# Designing a minibinder against a Kribbella polyketide cyclase family protein

The target is a polyketide cyclase/dehydrase/lipid transport protein from Kribbella, or possibly one domain of it. Its site combines helices, loops and strands, and presents many aromatic and aliphatic side chains among charged ones. The binder has 67 residues, with a long helix followed by two strands.

Target sequence: MAVADVSFARVVPFLTAERAAVVLGVDQANPAGVVVEADPGHRTVGMHGQYWYRGDYSFAEHPGGTLVTYRITNISGQPDALIKVWQRKVLRRQQQDVEAFAAALPEPNQLGWSVR

Starting binder sequence: MSKKKKKKKSEEELQEELEARGGVLGLRKLAKAIKEAINEDPEGVSKIVIKVITLDDVYEYELERKR

Structure prediction before any mutation:
């Protein structure tokens, strides 16, 4: 508990609205209609556009540490399959960006890479 | 119907791309903050699991500091 609490306390400052805007890259006046939402009680911060895109960061305790989840969901009301076809180039760019993020992480020195 | 979407497509497509990429590009800032937190207090951080869930895939990365 004490070790997990210290690790979680280190990431909690991302849960303020100001910090969330910086992390999500939407820290300015928002003429595009992007909405940034922070919920410190549920330890989440997210953003959404006007059509289909919603991305959410969440922070949770995990055995021995902290779990950070970034989840992209489709809020358009249209089926995911349609969005995947229509937005296939965007999704390929997202995959490339996730892989670049992984390369920027501190070097993994144990197993635990999950490739999917 | 798709011909009219093509004519307006570049403006809306660019906006959606910026929004979708902005969220993922924020992960780079998160990676930097995680590294800084680890460096500032190495004994206080032992394990961080990062999961990224897109419409197509689930990515999972585990960072564990050796003692």
């Amino acid at each position: 508990m004490a070790v997990a609490d210290v690790s979680f306390a280190r990431v909690v400052p991302f849960l303020t609205a100001e910090r969330a805007a910086v992390v999500l890259g939407v820290d300015q006046a928002n003429p595009a209609g992007v909405v940034v939402e922070a919920d410190p009680g549920h330890r989440t911060v997210g953003m959404h556009g006007q059509y289909w895109y919603r991305g959410d960061y969440s922070f949770a305790e995990h055995p021995g540490g902290t779990l950070v989840t970034y989840r992209i969901t489709n809020i358009s009301g249209q089926p995911d399959a349609l969005i995947k076809v229509w937005q296939r180039k965007v999704l390929r760019r997202q995959q490339q960006d996730v892989e670049a993020f992984a390369a920027a992480l501190p070097e993994p020195n144990q197993l635990g890479w999950s490739v999917r | 119907m798709s011909k009219k979407k093509k004519k307006k497509k570049s403006e809306e497509e660019l906006q959606e791309e910026l929004e979708a990429r902005g969220g993922v590009l924020g992960l780079r800032k998160l990676a930097k903050a995680i590294k800084e937190a680890i460096n500032e207090d190495p004994e206080g951080v032992s394990k961080i699991v990062i999961k990224v869930i897109t419409l197509d895939d689930v990515y999972e990365y585990e960072l564990e500091r050796k003692r």

All structures here are predicted, and every outcome comes from computed scoring of the interface, not from measurement. Each variant edits the best design so far and is compared with it.

## The binder's helix and the target's aromatic residues

The first variant changes glycine 23 to alanine and glutamate 40 to phenylalanine, and is computed to be unfavorable. In the binder's helix, Gly23 makes a backbone hydrogen bond to target Tyr57; alanine loses it and packs on target Tyr53. Phenylalanine only grazes target Arg10, where glutamate formed a salt bridge. Binder Glu16 also loses its hold on target Trp52. Either edit could be responsible, and neither is kept.

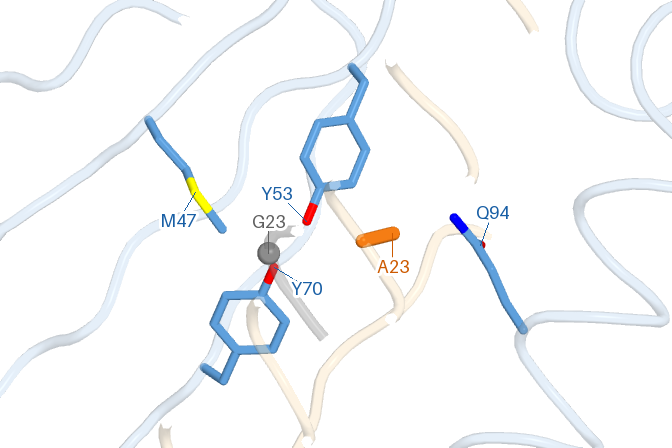
Glycine 23 to alanine near target Met47, Tyr53, Tyr70 and Gln94, with the old side chain gray, the new one orange and target residues blue. Dashes in these pictures mark polar contacts in a single prediction; only those that persist from model to model count as bonds in the text.

With glutamate 16 to alanine and glutamate 19 to glutamine, computed binding goes up. Binder Glu16 packed on target Tyr51 and Trp52 and hydrogen-bonded to the latter; the small alanine sits against target Trp52 and Val90. Binder Gln19 retains the contact with target Val34, exchanges Gly49 for Tyr53, and hydrogen-bonds to the Tyr53 backbone. Neutral groups probably suit this aromatic patch better than carboxylates, and an amide can donate a hydrogen bond. Both edits are carried forward.

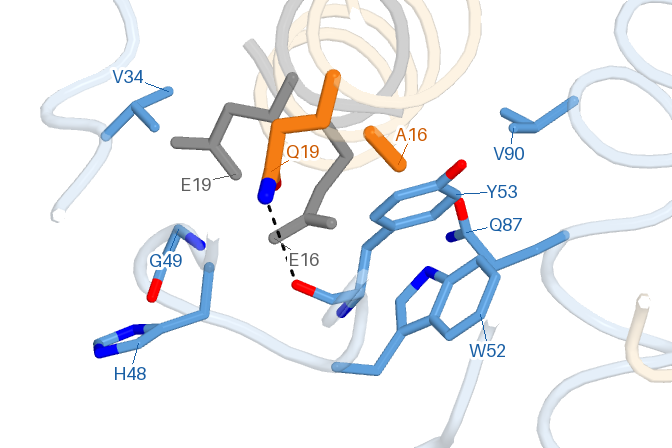
Glutamate 16 to alanine and glutamate 19 to glutamine beside target Val34, Trp52, Tyr53 and Val90.

Changing leucine 30 to glutamate and leucine 55 to valine is far inferior by the score, and the binder can no longer be placed reliably. Binder Leu30 had rested on target Phe14, Tyr57 and Phe59, while Leu55, in the loop between the binder's strands, reached target Trp52, Ile83, Lys84 and Leu91. Burying a charge among aromatic rings is a likely penalty, although the shorter valine may contribute. The pair is discarded.

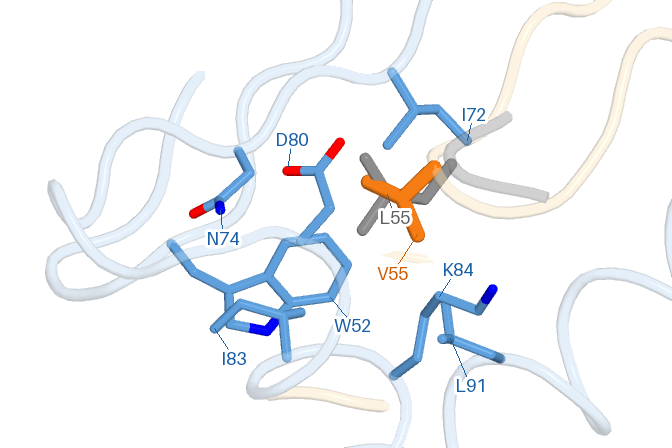
Leucine 55 to valine among target Trp52, Ile83, Lys84 and Leu91.

Leucine 30 to isoleucine, made alone, is computed to be favorable. Isoleucine keeps the packing on target Phe14, Tyr57 and Phe59 and adds Val68. Farther away, binder Gln15 gains contacts with target Gln50 and Tyr51. Since the two side chains are equally large and similarly hydrophobic, the gain probably reflects shape. Ile30 joins the best design so far.

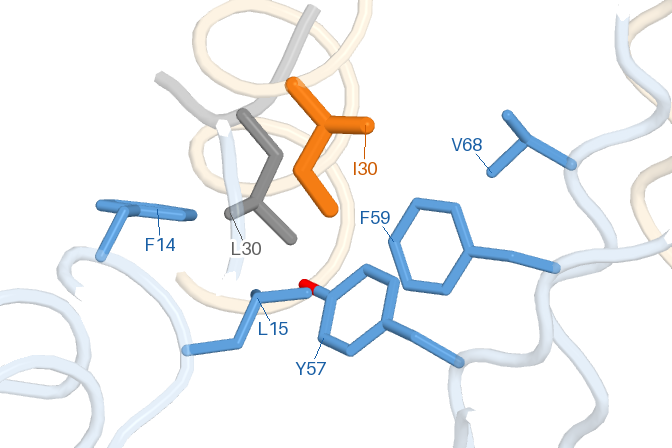
Leucine 30 to isoleucine near target Phe14, Tyr57, Phe59 and Val68.

## Helix contacts and strand pairing

The next variant combines glutamate 11 to tyrosine, leucine 27 to alanine, tyrosine 59 to lysine and glutamate 64 to leucine. Computed binding goes down sharply, and the binder shifts on the target. Binder Ala27 keeps target Phe101 but no longer packs on Tyr57 or Tyr70, and binder Lys59 gives up the contact with target Val98. The edit at position 11 removes a hydrogen bond to target Tyr51, and that at 64 a salt bridge to target Arg116. Lost hydrophobic packing is a plausible cause, but no edit is isolated and none is kept.

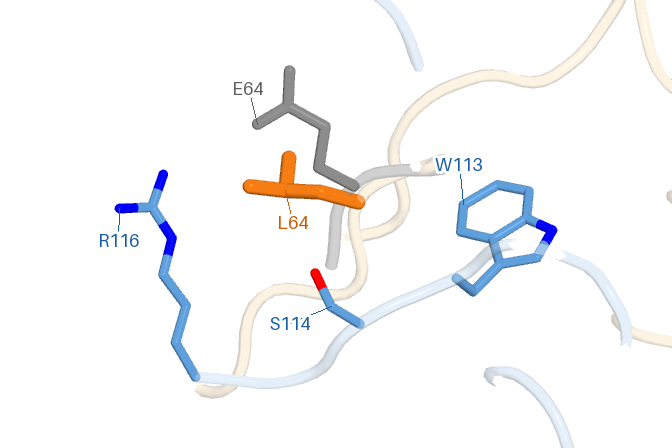
Glutamate 64 to leucine beside target Trp113, Ser114 and Arg116.

Together, glutamate 12 to isoleucine, glutamine 15 to alanine, glutamine 19 to leucine and aspartate 56 to tyrosine are computed to be strongly unfavorable. The prediction yields no dependable binding arrangement. Previously, binder Glu12 packed on target Tyr51, the two glutamines hydrogen-bonded to the backbone at target Ala32, Gln50 and Tyr53, and binder Asp56 paired with target Lys84. The replacements cannot reproduce those polar bonds, which may explain the decline. The variant is set aside.

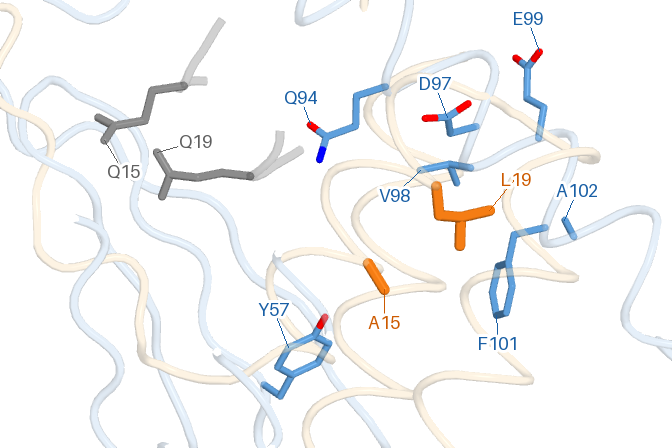
Glutamine 15 to alanine and glutamine 19 to leucine, with the variant overlaid on the earlier design's pose and target Tyr57, Gln94, Val98 and Phe101 drawn.

Leucine 27 to isoleucine with valine 49 to phenylalanine is much inferior by the score. Binder Ile27 holds target Tyr70 and Phe101 but loses Tyr57. In the binder's first strand, Phe49 preserves the backbone pairing with target Thr66 and Val68 and the packing on Leu67, but leaves His62. Both replacements of Leu27 forfeit packing on target Tyr57, suggesting that leucine's shape matters, though each comes with other edits. Leu27 and Val49 stay.

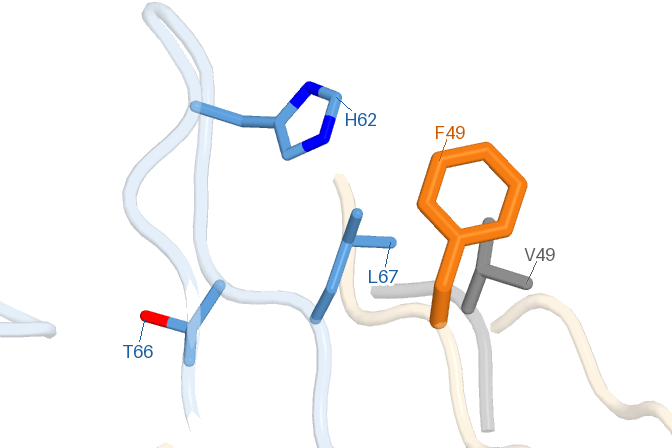
Valine 49 to phenylalanine near target His62, Thr66 and Leu67.

Computed binding is about level after glycine 22 to tyrosine, asparagine 39 to tyrosine, valine 52 to leucine and lysine 66 to glutamine. Binder Tyr22 finds target Val26 and Ala32, binder Gln66 adds a hydrogen bond to target Ser114, and position 52 still packs on target Val98. However, position 39 loses its hydrogen bond to target Trp113, and binder Gln15 and Gln19 each lose one to the target's backbone. Gains and losses may cancel, and the edits are not adopted.

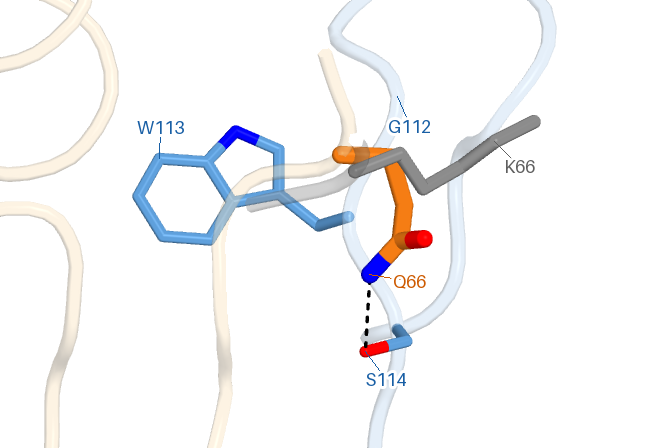
Lysine 66 to glutamine beside target Gly112, Trp113 and Ser114.

Glutamate 64 to aspartate is computed to be neutral. The shorter side chain loses the salt bridge to target Arg116, while the binder's second strand stays paired with the backbone of target Ser114. That salt bridge therefore seems to contribute little. Glu64 is retained.

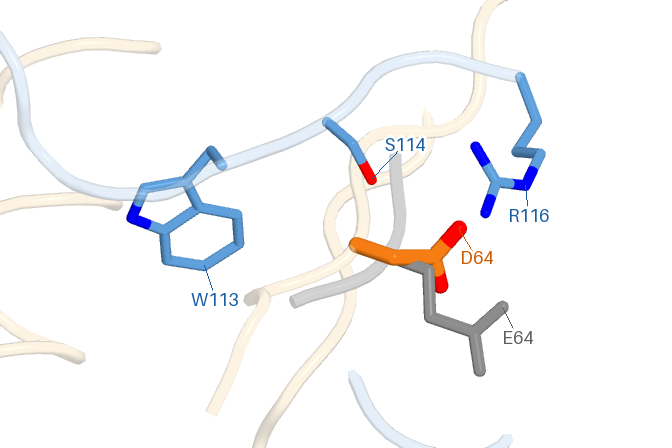
Glutamate 64 to aspartate near target Trp113, Ser114 and Arg116.

## The helix face and the second strand

A variant carrying glycine 22 to leucine, valine 24 to methionine, isoleucine 34 to leucine and lysine 35 to methionine is superior by the score. Binder Met24 adds target Tyr70 to its contacts with Asp97, Val98 and Phe101. Binder Met35 gives up a hydrogen bond to the backbone of target Leu105 and extends its packing from Trp113 to Pro108 and Leu111. Binder Leu34 keeps target Val11 and trades target Phe59 for Arg10, while binder Leu22 makes only glancing contacts. Broader nonpolar packing probably outweighs the salt bridges lost to target Asp97 and Arg10. All four edits are carried forward, with the credit undivided.

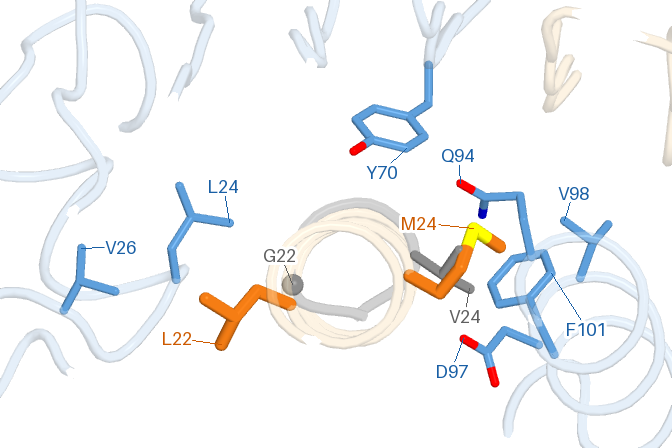
Valine 24 to methionine and glycine 22 to leucine near target Leu24, Val26, Tyr70, Val98 and Phe101.

In the second strand, tyrosine 59 to phenylalanine, tyrosine 61 to asparagine, leucine 63 to methionine and glutamate 64 to phenylalanine make computed binding go down. Binder Tyr61 had covered target Val98, Phe101, Ala102 and Leu105; of these, asparagine reaches only Ala102, though it adds Val115. Binder Met63 loses target Val115, binder Phe59 gains target Glu99 and Ala102, and binder Phe64 packs on target Arg116 in place of the salt bridge. Removing the broad ring at position 61 is the likeliest cost. The original strand remains.

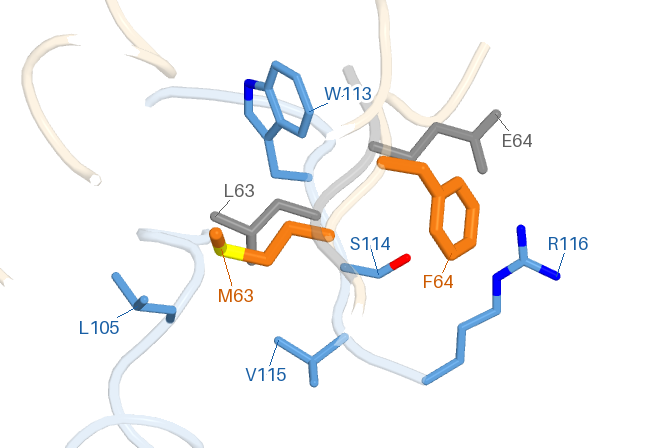
Leucine 63 to methionine and glutamate 64 to phenylalanine near target Leu105, Trp113, Val115 and Arg116.

Glycine 23 to methionine with glutamate 62 to isoleucine leaves the score essentially unchanged. Binder Met23 keeps the backbone hydrogen bond to target Tyr57 and packs broadly, including on target Leu24, Met47 and Tyr70. Binder Ile62 adds packing on target Arg116, but binder Tyr61 loses target Phe101 and Leu105, perhaps offsetting the gains. Position 23 evidently has room for a side chain, so crowding is a poor explanation for the earlier alanine result. Neither edit is kept.

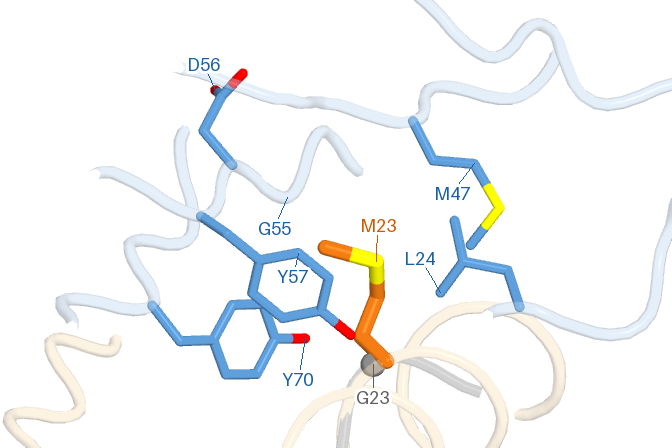
Glycine 23 to methionine among target Leu24, Met47, Tyr57 and Tyr70.

Glutamate 12 to tryptophan and arginine 28 to tryptophan are computed to make little difference. Binder Trp12 spreads from target Tyr51 to Trp52, Ser76 and Ile83. Binder Trp28 stays on target Phe101 and gains Pro108, but sacrifices a salt bridge to Glu107. The added packing brings no net benefit, and the best design so far stands.

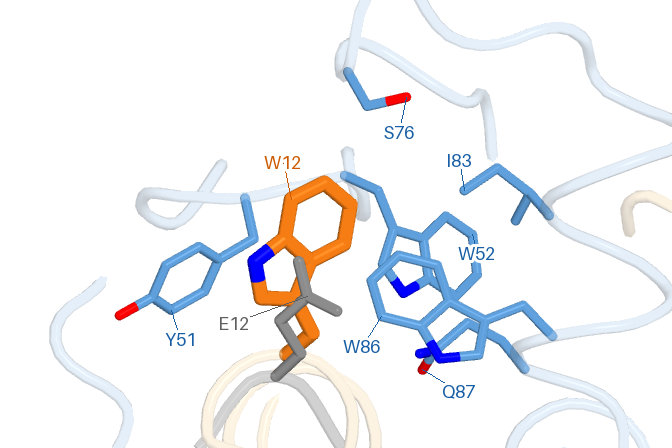
Glutamate 12 to tryptophan near target Tyr51, Trp52, Ser76 and Ile83.

## Loops and helix positions

With methionine 35 to valine and lysine 66 to leucine, computed binding holds steady. Binder Val35 retains only target Trp113. In the binder's tail, Leu66 loses a hydrogen bond to target Asn109 but keeps the backbone pairing with Gly112 and the packing on Gly112, Trp113 and Ser114. This tolerance suggests that methionine's longer reach is not essential to the earlier gain. The edits are dropped.

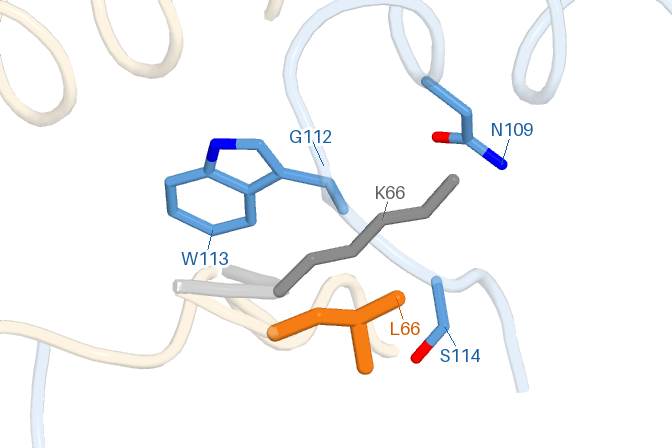
Lysine 66 to leucine beside target Asn109, Gly112, Trp113 and Ser114.

Alanine 37 to isoleucine plus aspartate 41 to asparagine is comparable by the score. Both original residues, around the end of the binder's helix, hydrogen-bond through the backbone to target Arg10. Isoleucine packs on that arginine instead, and asparagine makes no persistent contact. These bonds appear replaceable, but the variant offers no advantage and is not kept.

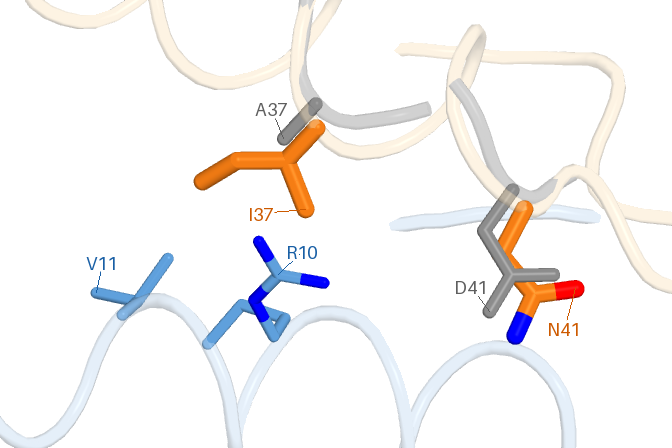
Alanine 37 to isoleucine and aspartate 41 to asparagine near target Arg10 and Val11.

Alanine 20 to aspartate is computed to be neither favorable nor unfavorable. The aspartate preserves alanine's packing on target Tyr53 and hydrogen-bonds to Tyr53 and Gln94. It also brings a negative charge near target Asp97, and binder Met24 loses target Tyr70 and Asp97. Repulsion and lost packing may consume what the new bonds provide. Ala20 stays.

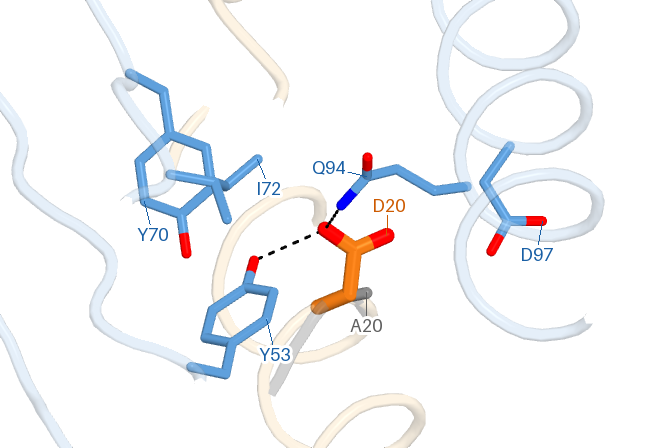
Alanine 20 to aspartate among target Tyr53, Gln94 and Asp97.

After aspartate 56 to asparagine, computed binding scarcely moves. This loop residue loses its salt bridge and only brushes target Lys84 and Leu91. The charge seems dispensable, so its removal alone is unlikely to explain the decline of the variant containing Tyr56. The edit is not adopted.

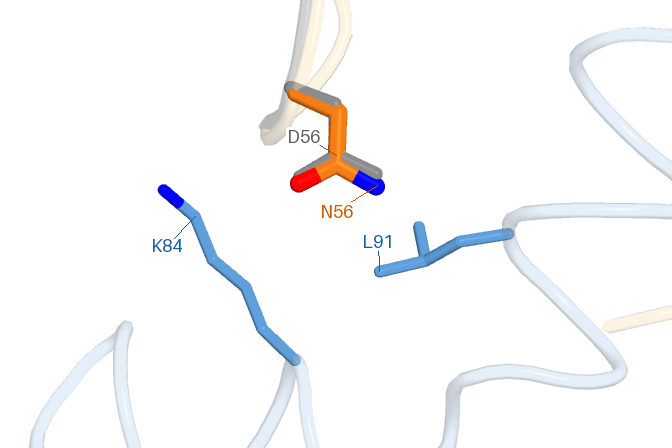
Aspartate 56 to asparagine near target Lys84 and Leu91.

## The whole interface

The best design overall carries Ala16, Gln19, Leu22, Met24, Ile30, Leu34 and Met35. It is far superior to the start by the score, and its interface is predicted with confidence.

Final binder sequence: MSKKKKKKKSEEELQAELQARLGMLGLRKIAKALMEAINEDPEGVSKIVIKVITLDDVYEYELERKR

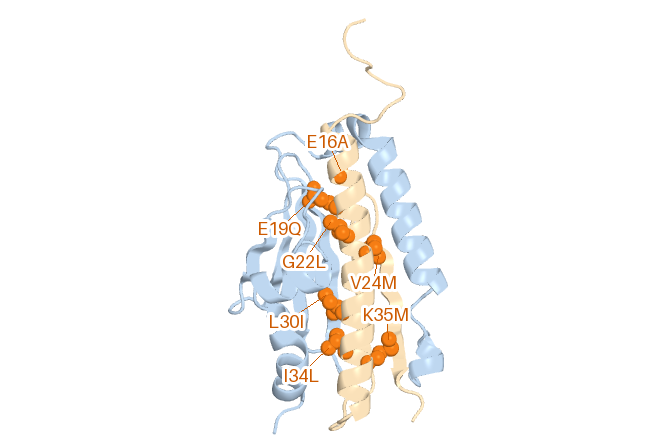
The final complex, with the target pale blue, the binder pale orange and side chains that differ from the start shown as orange spheres.

The predictions favor a hydrophobic helix face, with binder Met24 and Leu27 against target Tyr70 and Phe101, and binder Leu27 and Ile30 against target Tyr57. Isoleucine at 30 is the only improvement traced to a single edit. Earlier in the helix, they favor a small residue at 16 and glutamines at 15 and 19 that can hydrogen-bond to the target's backbone.

The modelled strands pair with the target's backbone along Thr66 to Ile72 and Gly112 to Arg116. The favored side chains in this part of the binder are valine at 49, leucine at 55 beside target Trp52, and nonpolar bulk from Tyr59, Tyr61 and Leu63 over target Val98 to Leu105, although the evidence comes from combined edits.

The predictions argue against placing a charge at 30, shortening or reshaping Leu27, removing the ring at 61, or stripping the amides from 15 and 19. The salt bridges at binder positions 56 and 64 appear optional, and extra contacts alone do not reliably raise computed binding.